Scientist: The target is a bacterial helix-turn-helix protein, possibly a single domain of it, and the binder is an antibody Fv.

Target sequence: MTIPAHRIAFGERLRTLRRELGWSSQEAFAHHVGLDRTYISGLERGSRNPTLDVIVKLAHGLDVKPAELLSTIY

Starting design: VH: EVQLQESGPGLVKPSETLSLTCTVSGFSLDLYGQSWVRQPPGKGLEWLGVMYRNGRTSYNSVFKSRLTISKDNSKNQVSLKLSSVTAADTAVYYCARMGRFDPENIYWGQGTLVTVSS VL: DIVLTQSPDSLAVSLGERATINCRASESDYDFPWLRLHWFQQKPGQPPKLLIYRASERASGIPDRFSGSGSRTDFTLTISSLQAEDVAVYYCHQFYGALSTFGGGTKVEIK

Backbone model:
Amino acid sequence: MTIPAHRIAFGERLRTLRRELGWSSQEAFAHHVGLDRTYISGLERGSRNPTLDVIVKLAHGLDVKPAELLSTIY
Amino acid sequence: EVQLQESGPGLVKPSETLSLTCTVSGFSLDLYGQSWVRQPPGKGLEWLGVMYRNGRTSYNSVFKSRLTISKDNSKNQVSLKLSSVTAADTAVYYCARMGRFDPENIYWGQGTLVTVSS
Amino acid sequence: DIVLTQSPDSLAVSLGERATINCRASESDYDFPWLRLHWFQQKPGQPPKLLIYRASERASGIPDRFSGSGSRTDFTLTISSLQAEDVAVYYCHQFYGALSTFGGGTKVEIK
């Protein structure tokens, strides 16, 4: 099965924001937001479908509005 | 209007714990983290640590063993405790809102001087 | 932890002349160091004031005589024509991972 385009877009946006905002390490970022590194890796590859609560948790860790994580999904 | 106000005792005895409170208004601590920064007289700025909006903290490694930052959302307060102080801890202490995504919206308190003396 | 080294420690410049301040970050393999680098101005008895963010962007209300550059470990703040009100201490600031740090400061005075 192919990964849905919206999951790819979300994952790439998450990775870009994480790196631009100073979280170069997935491990350090995962610890900061209280999630597993493997889960963060899956989100960034588009293999995981995050819940709304997870999207909010990521956004809070990045100090952005949740909308910034969804901005590339059409 | 966004305001940050540091408060606490101006004089602390050596070996005791320095305690400060930053009271915020114009925004919610649920939405923004708060940092503590200090400046010894005649010296540079030293970043101490941060309380993120999600309740996690991070500390400068130099101070990590003596430093605790906490918050009380219901009182709009972020607090700093620095244990086992010496004269080297005499400084002006600032609280600041220093977001990463939108750095133009950085806010500082006025600062409060804490003197460590017998 | 990242160490920011500013030079010079102090600088005396004639009115209307150029002032140049350097900030060097300890070497790192990390992404986007310029997006995480800010400059603050501090006058006596005042908290710091944001001057330049993301290495090169002027904060709102900052005169265009202030400019910043750099993209890796070496960053520069330039005041193209020093004015009397620019007498202050200037700090670079960078965040990385869960931490942040300030440079040691550069005091700018009128010669």

Where does the antibody sit?

Colleague: Across helices and adjoining loops, with VL on target R19 to W23 and VH reaching L21, H32, H60, V64 and E68. Numbering runs sequentially along each chain, and antibody residues carry VH or VL. Every structure and outcome here is computed rather than measured.

Scientist: What happens with VL F32D/A98M?

Colleague: It ranks far lower, with no reliable pose. VL F32 originally rests against target R19 and E20, and VL A98 against W23. Aspartate might repel E20, or methionine might crowd W23.

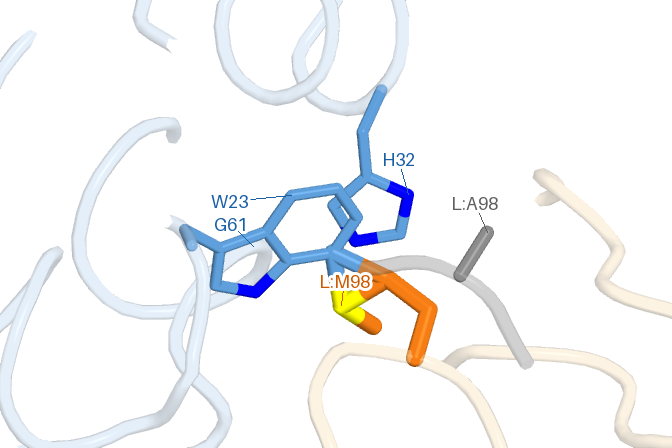
VL A98M near target W23, H32 and G61, with the old side chain gray, the new one orange and target residues blue. Each close-up shows one of several predicted models, with close polar atoms joined by dashes; some don't hold up in repeat predictions, and the text doesn't count them.

Scientist: And VL Y30E/W34Y?

Colleague: Predicted affinity falls sharply, and the antibody's placement becomes uncertain. Beforehand, VL Y30 only grazes target S24 and VL W34 has no lasting contact, so the contacts don't explain this.

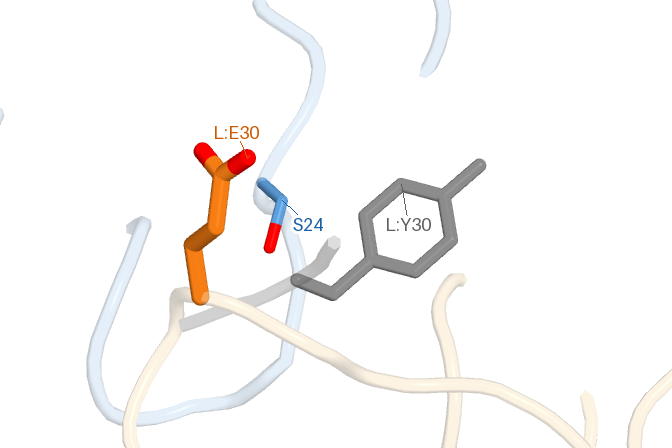
VL Y30E near target S24, overlaid on the earlier pose.

Scientist: What about VH Y32R/G33S/N54L?

Colleague: It ranks lower, without a dependable pose. Of the original residues, only VH N54 steadily engages the target, hydrogen-bonding to the H32 backbone. Leucine's side chain cannot do that, which may contribute.

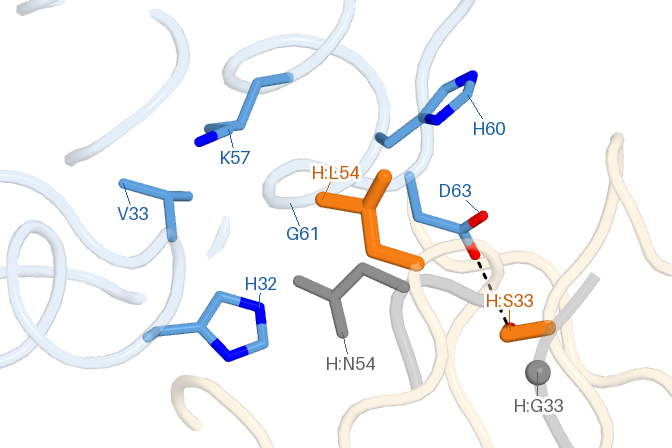
VH N54L and G33S near target H32, H60 and D63.

Scientist: VH F101Y with VL R36I/F95R?

Colleague: That ranks far lower, and its geometry is unresolved. VH F101 and VL F95 originally both cover target L21, while VL R36 meets G22. More polar groups around that leucine may be costly.

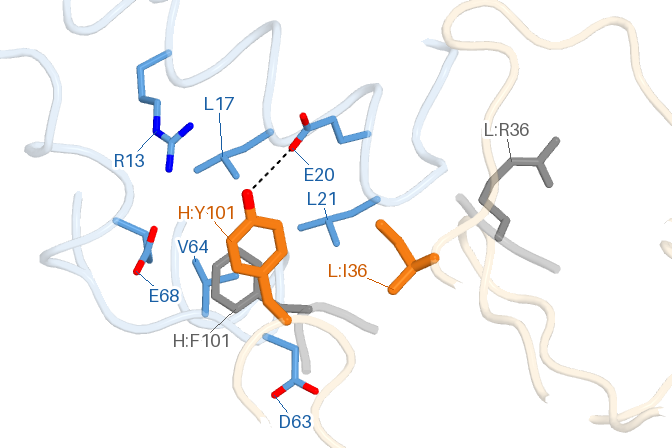
VH F101Y and VL R36I near target E20, L21, V64 and E68.

Scientist: How does VH Y52K with VL D31S/F32L fare?

Colleague: Predicted affinity falls steeply, leaving no trustworthy pose. The swaps remove the VL D31 salt bridge to target R19, plus aromatic rings lying against target H32, R19 and E20. Any of these losses could matter.

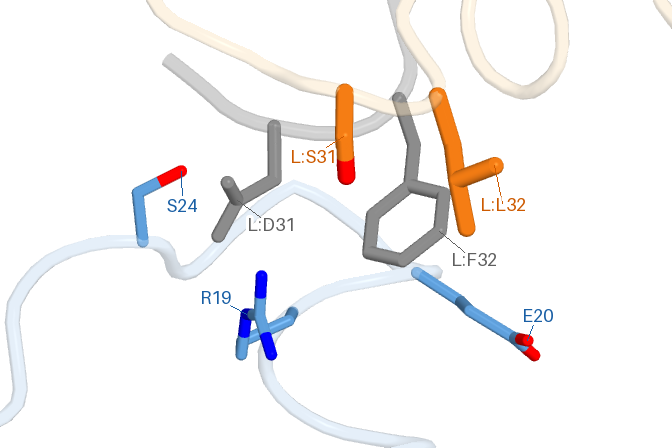
VL F32L and D31S near target R19, E20 and S24, overlaid on the earlier pose.

Scientist: And VL F32L/Y96A/G97R?

Colleague: It ranks far lower and cannot be placed reliably. Besides losing the VL F32 ring, it alters CDR-L3, where VL Y96 brushes target G22 and VL G97 bonds to it backbone to backbone. That close approach may need glycine's small size.

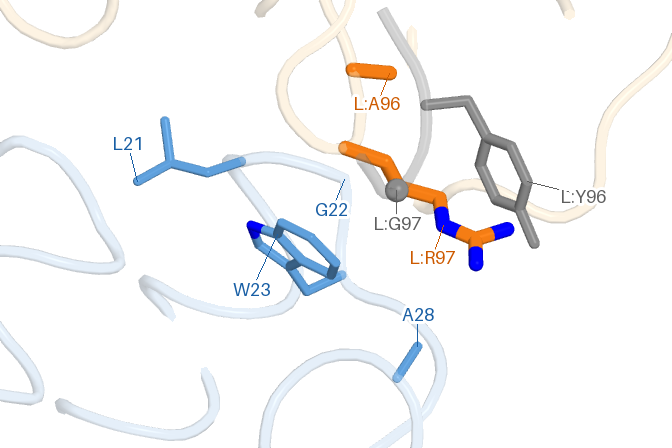
VL G97R and Y96A near target L21, G22 and W23.

Scientist: What does VH S58Y/R100S do?

Colleague: It ranks higher and becomes the current lead. Where serine had no stable contact, VH Y58 reaches target W23 and H32, hydrogen-bonding to the latter. VH R100S gives up a bond to the target L21 backbone and just skims D63. Meanwhile, VL G97 gains a backbone bond to L21, and VL F32 leaves R19. Tyrosine's reach plausibly helps, though neither swap is tested alone.

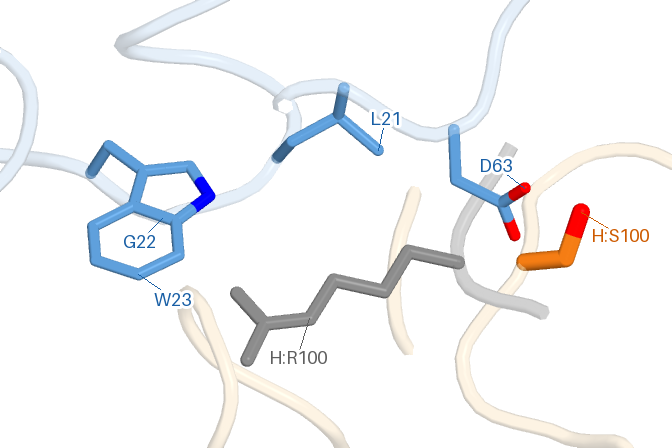
VH R100S near target L21, G22, W23 and D63.

Scientist: On that lead, what about VL F95Y?

Colleague: Predicted affinity falls. Both rings sit against target L21, so the contacts show no clear cause. The added hydroxyl may be poorly accommodated beside a hydrophobic side chain.

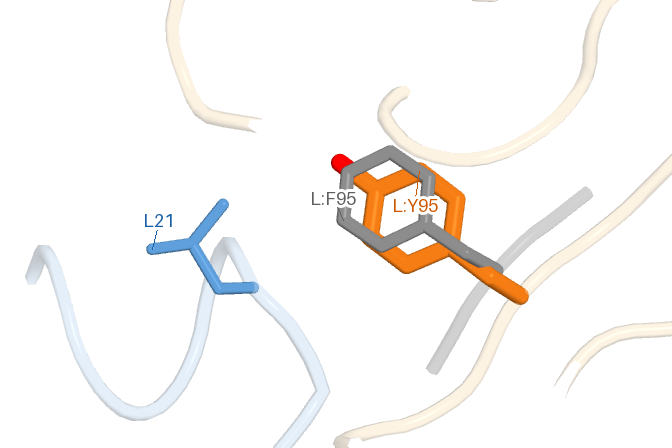
VL F95Y beside target L21.

Scientist: VH R53Y with VL L35Y?

Colleague: This variant ranks far lower, with no convincing pose. In the current lead, VH R53 lies against target H60 and hydrogen-bonds to it, while VL L35 touches E20. Broad, rigid rings may fit either spot poorly.

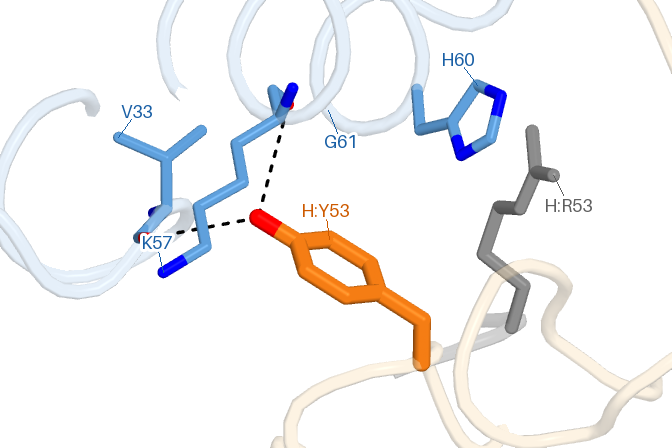
VH R53Y near target V33, K57, H60 and G61.

Scientist: And VH Y32R by itself?

Colleague: Predicted affinity rises, and the swap joins the current lead. Tyrosine and arginine both only graze target D63, so I infer a benefit from positive charge near that aspartate. Its earlier combination with other swaps concealed this potential.

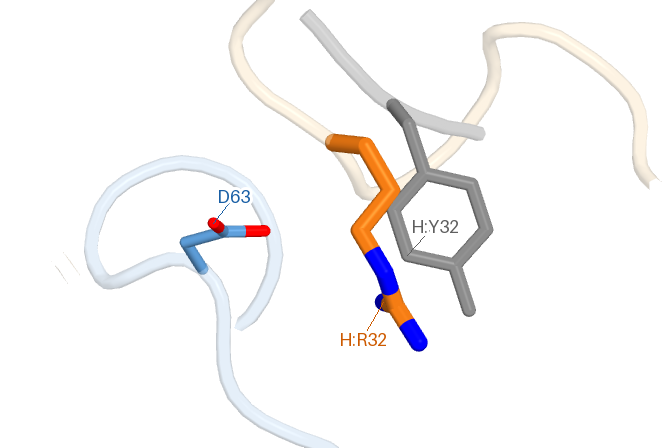
VH Y32R beside target D63.

Scientist: What about VH N54L with VL W34Y?

Colleague: It ranks far lower, and the pose is uncertain. VL W34 has no regular contact to lose, whereas VH N54 bonds to the target H32 backbone. Both variants containing VH N54L drop, casting suspicion on the leucine.

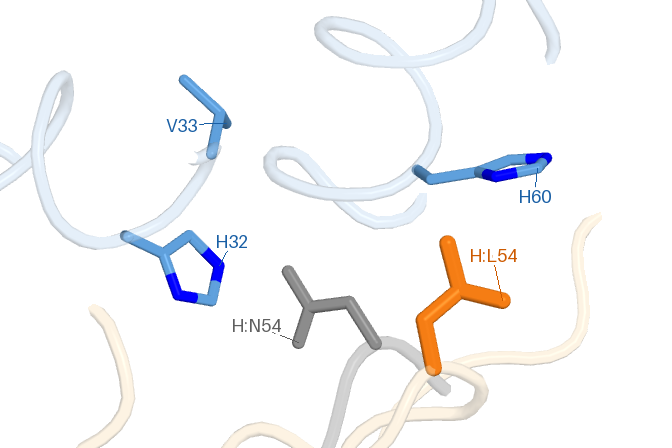
VH N54L near target H32, V33 and H60, overlaid on the earlier pose.

Scientist: How about VH R32D/R56Y?

Colleague: Predicted affinity falls sharply, and the pose shifts. VH D32 loses the light touch on target D63, possibly through charge repulsion. VH Y56 lies against target H31 and H32 but lacks arginine's hydrogen bonds to their backbone.

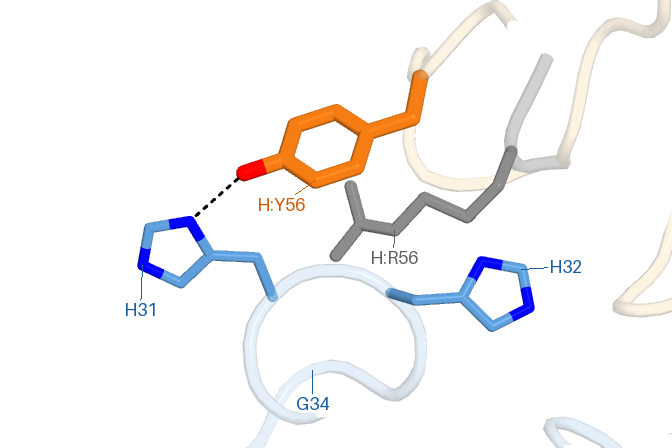
VH R56Y near target H31, H32 and G34.

Scientist: VH F101H with VL R36Y?

Colleague: It ranks far lower. VH H101 keeps phenylalanine's contact with target L21 but loses E20. VL Y36 retains arginine's contacts and adds others, including a bond to the target R19 backbone, while VL Y96 gains G22 and S24. Those gains don't account for a drop; perhaps polar histidine covers L21 less well.

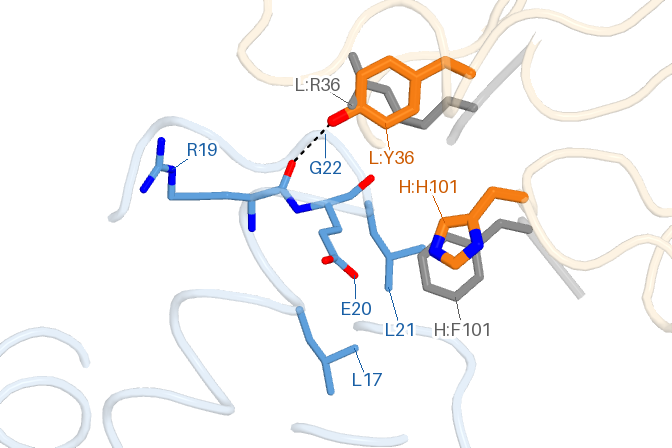
VL R36Y and VH F101H near target R19, E20, L21 and G22.

Scientist: What does VL W34Y do alone?

Colleague: Predicted affinity is essentially unchanged, so the current lead stays. Neither ring consistently touches the target. That points more firmly to VH N54L as the cause of the drop when they were paired.

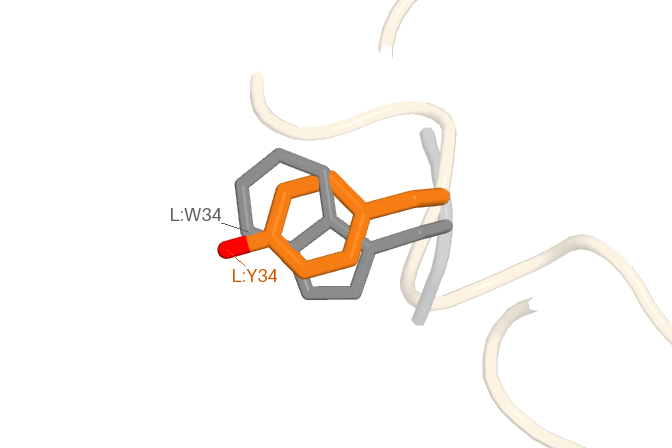
VL W34Y, with no target residue close enough to draw.

Scientist: And VH L31F/R56I?

Colleague: That ranks lower. VH F31 loses leucine's faint contact with target H60. VH I56 still touches target H31, but its hydrocarbon side chain cannot replace arginine's bonds to the backbone there, a plausible cost.

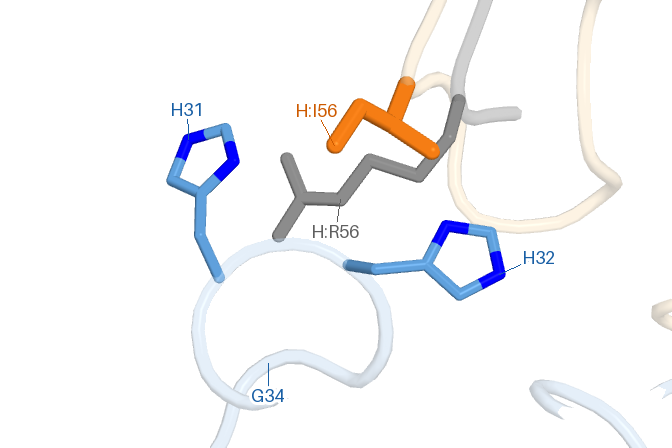
VH R56I near target H31, H32 and G34.

Scientist: What about VH L31Y/G33S with VL W34Y?

Colleague: Predicted affinity rises greatly, and all three swaps enter the current lead. Where leucine merely brushed target H60, VH Y31 lies across D63, V64 and K65. VH S33 turns glycine's marginal contact with D63 into backbone and side-chain hydrogen bonds, a hydroxyl suiting that carboxylate. VH Y52 also gains D63, while VL F32 leaves E20. VL Y34 still makes no lasting contact, so the VH pair probably supplies the gain, in unknown shares.

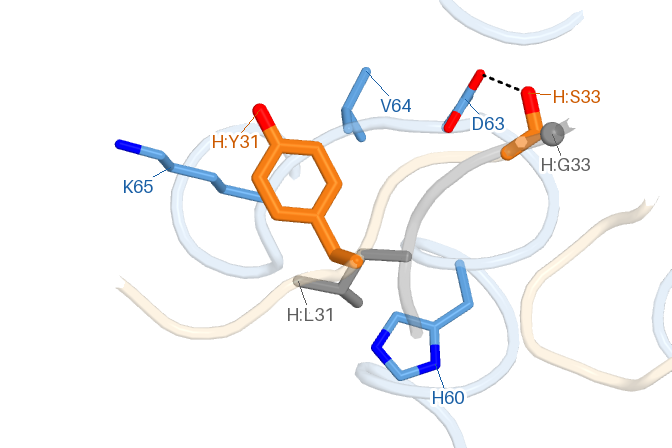
VH L31Y and G33S near target H60, D63, V64 and K65.

Scientist: And VH D30S/R56N?

Colleague: It ranks far lower. Neither residue at VH 30 steadily engages the target. VH N56 keeps the bond to the target H32 backbone, but loses arginine's bond to H31 and its packing against both. VH Y31 also loses its hold on target D63, V64 and K65. A VH R53 bond to H60 and renewed VL F32 contact with E20 apparently don't compensate.

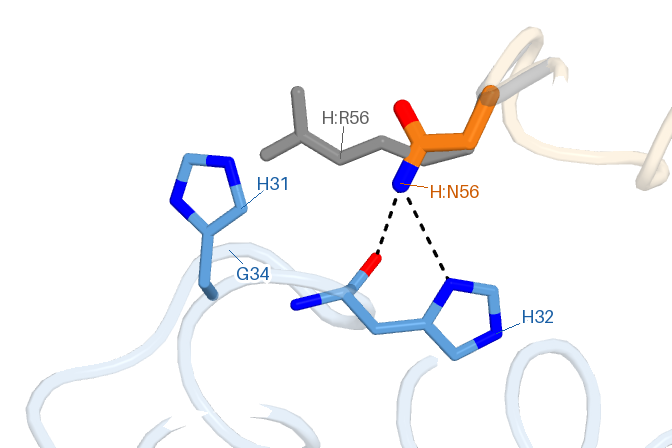
VH R56N near target H31, H32 and G34.

Scientist: Which design ranks highest overall?

Colleague: The one carrying VH L31Y/Y32R/G33S/S58Y/R100S and VL W34Y. It ranks far higher than the start, with a confidently predicted interface.

Its sequence: VH: EVQLQESGPGLVKPSETLSLTCTVSGFSLDYRSQSWVRQPPGKGLEWLGVMYRNGRTYYNSVFKSRLTISKDNSKNQVSLKLSSVTAADTAVYYCARMGSFDPENIYWGQGTLVTVSS VL: DIVLTQSPDSLAVSLGERATINCRASESDYDFPYLRLHWFQQKPGQPPKLLIYRASERASGIPDRFSGSGSRTDFTLTISSLQAEDVAVYYCHQFYGALSTFGGGTKVEIK

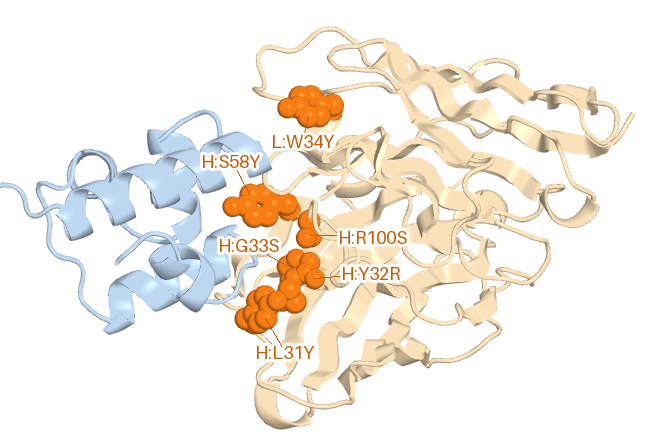
The whole final complex, with the target pale blue, the binder pale orange and side chains that differ from the start as orange spheres.

Scientist: So what does this target want from a binder?

Colleague: At the target's D63 to K65 loop, the predictions favor tyrosine at VH 31 for packing, arginine at VH 32, which ends up salt-bridged to D63, and a small hydrogen-bond donor at VH 33.

Around target H31 and H32, they favor tyrosines at VH 52 and 58, with VH N54 and VH R56 bonding to the backbone and VH R53 against nearby H60.

Along target R19 to W23, they favor phenylalanines at VH 101 and VL 95 over L21, an acid at VL 31 facing R19, VL L35 and VL R36 beside E20, and small residues at VL 97 and 98. Many of these preferences rest on combined swaps, so they are tentative individually. The predictions argue against added polarity around L21, negative charge beside D63, and giving up the backbone hydrogen bonds at target H31 and H32.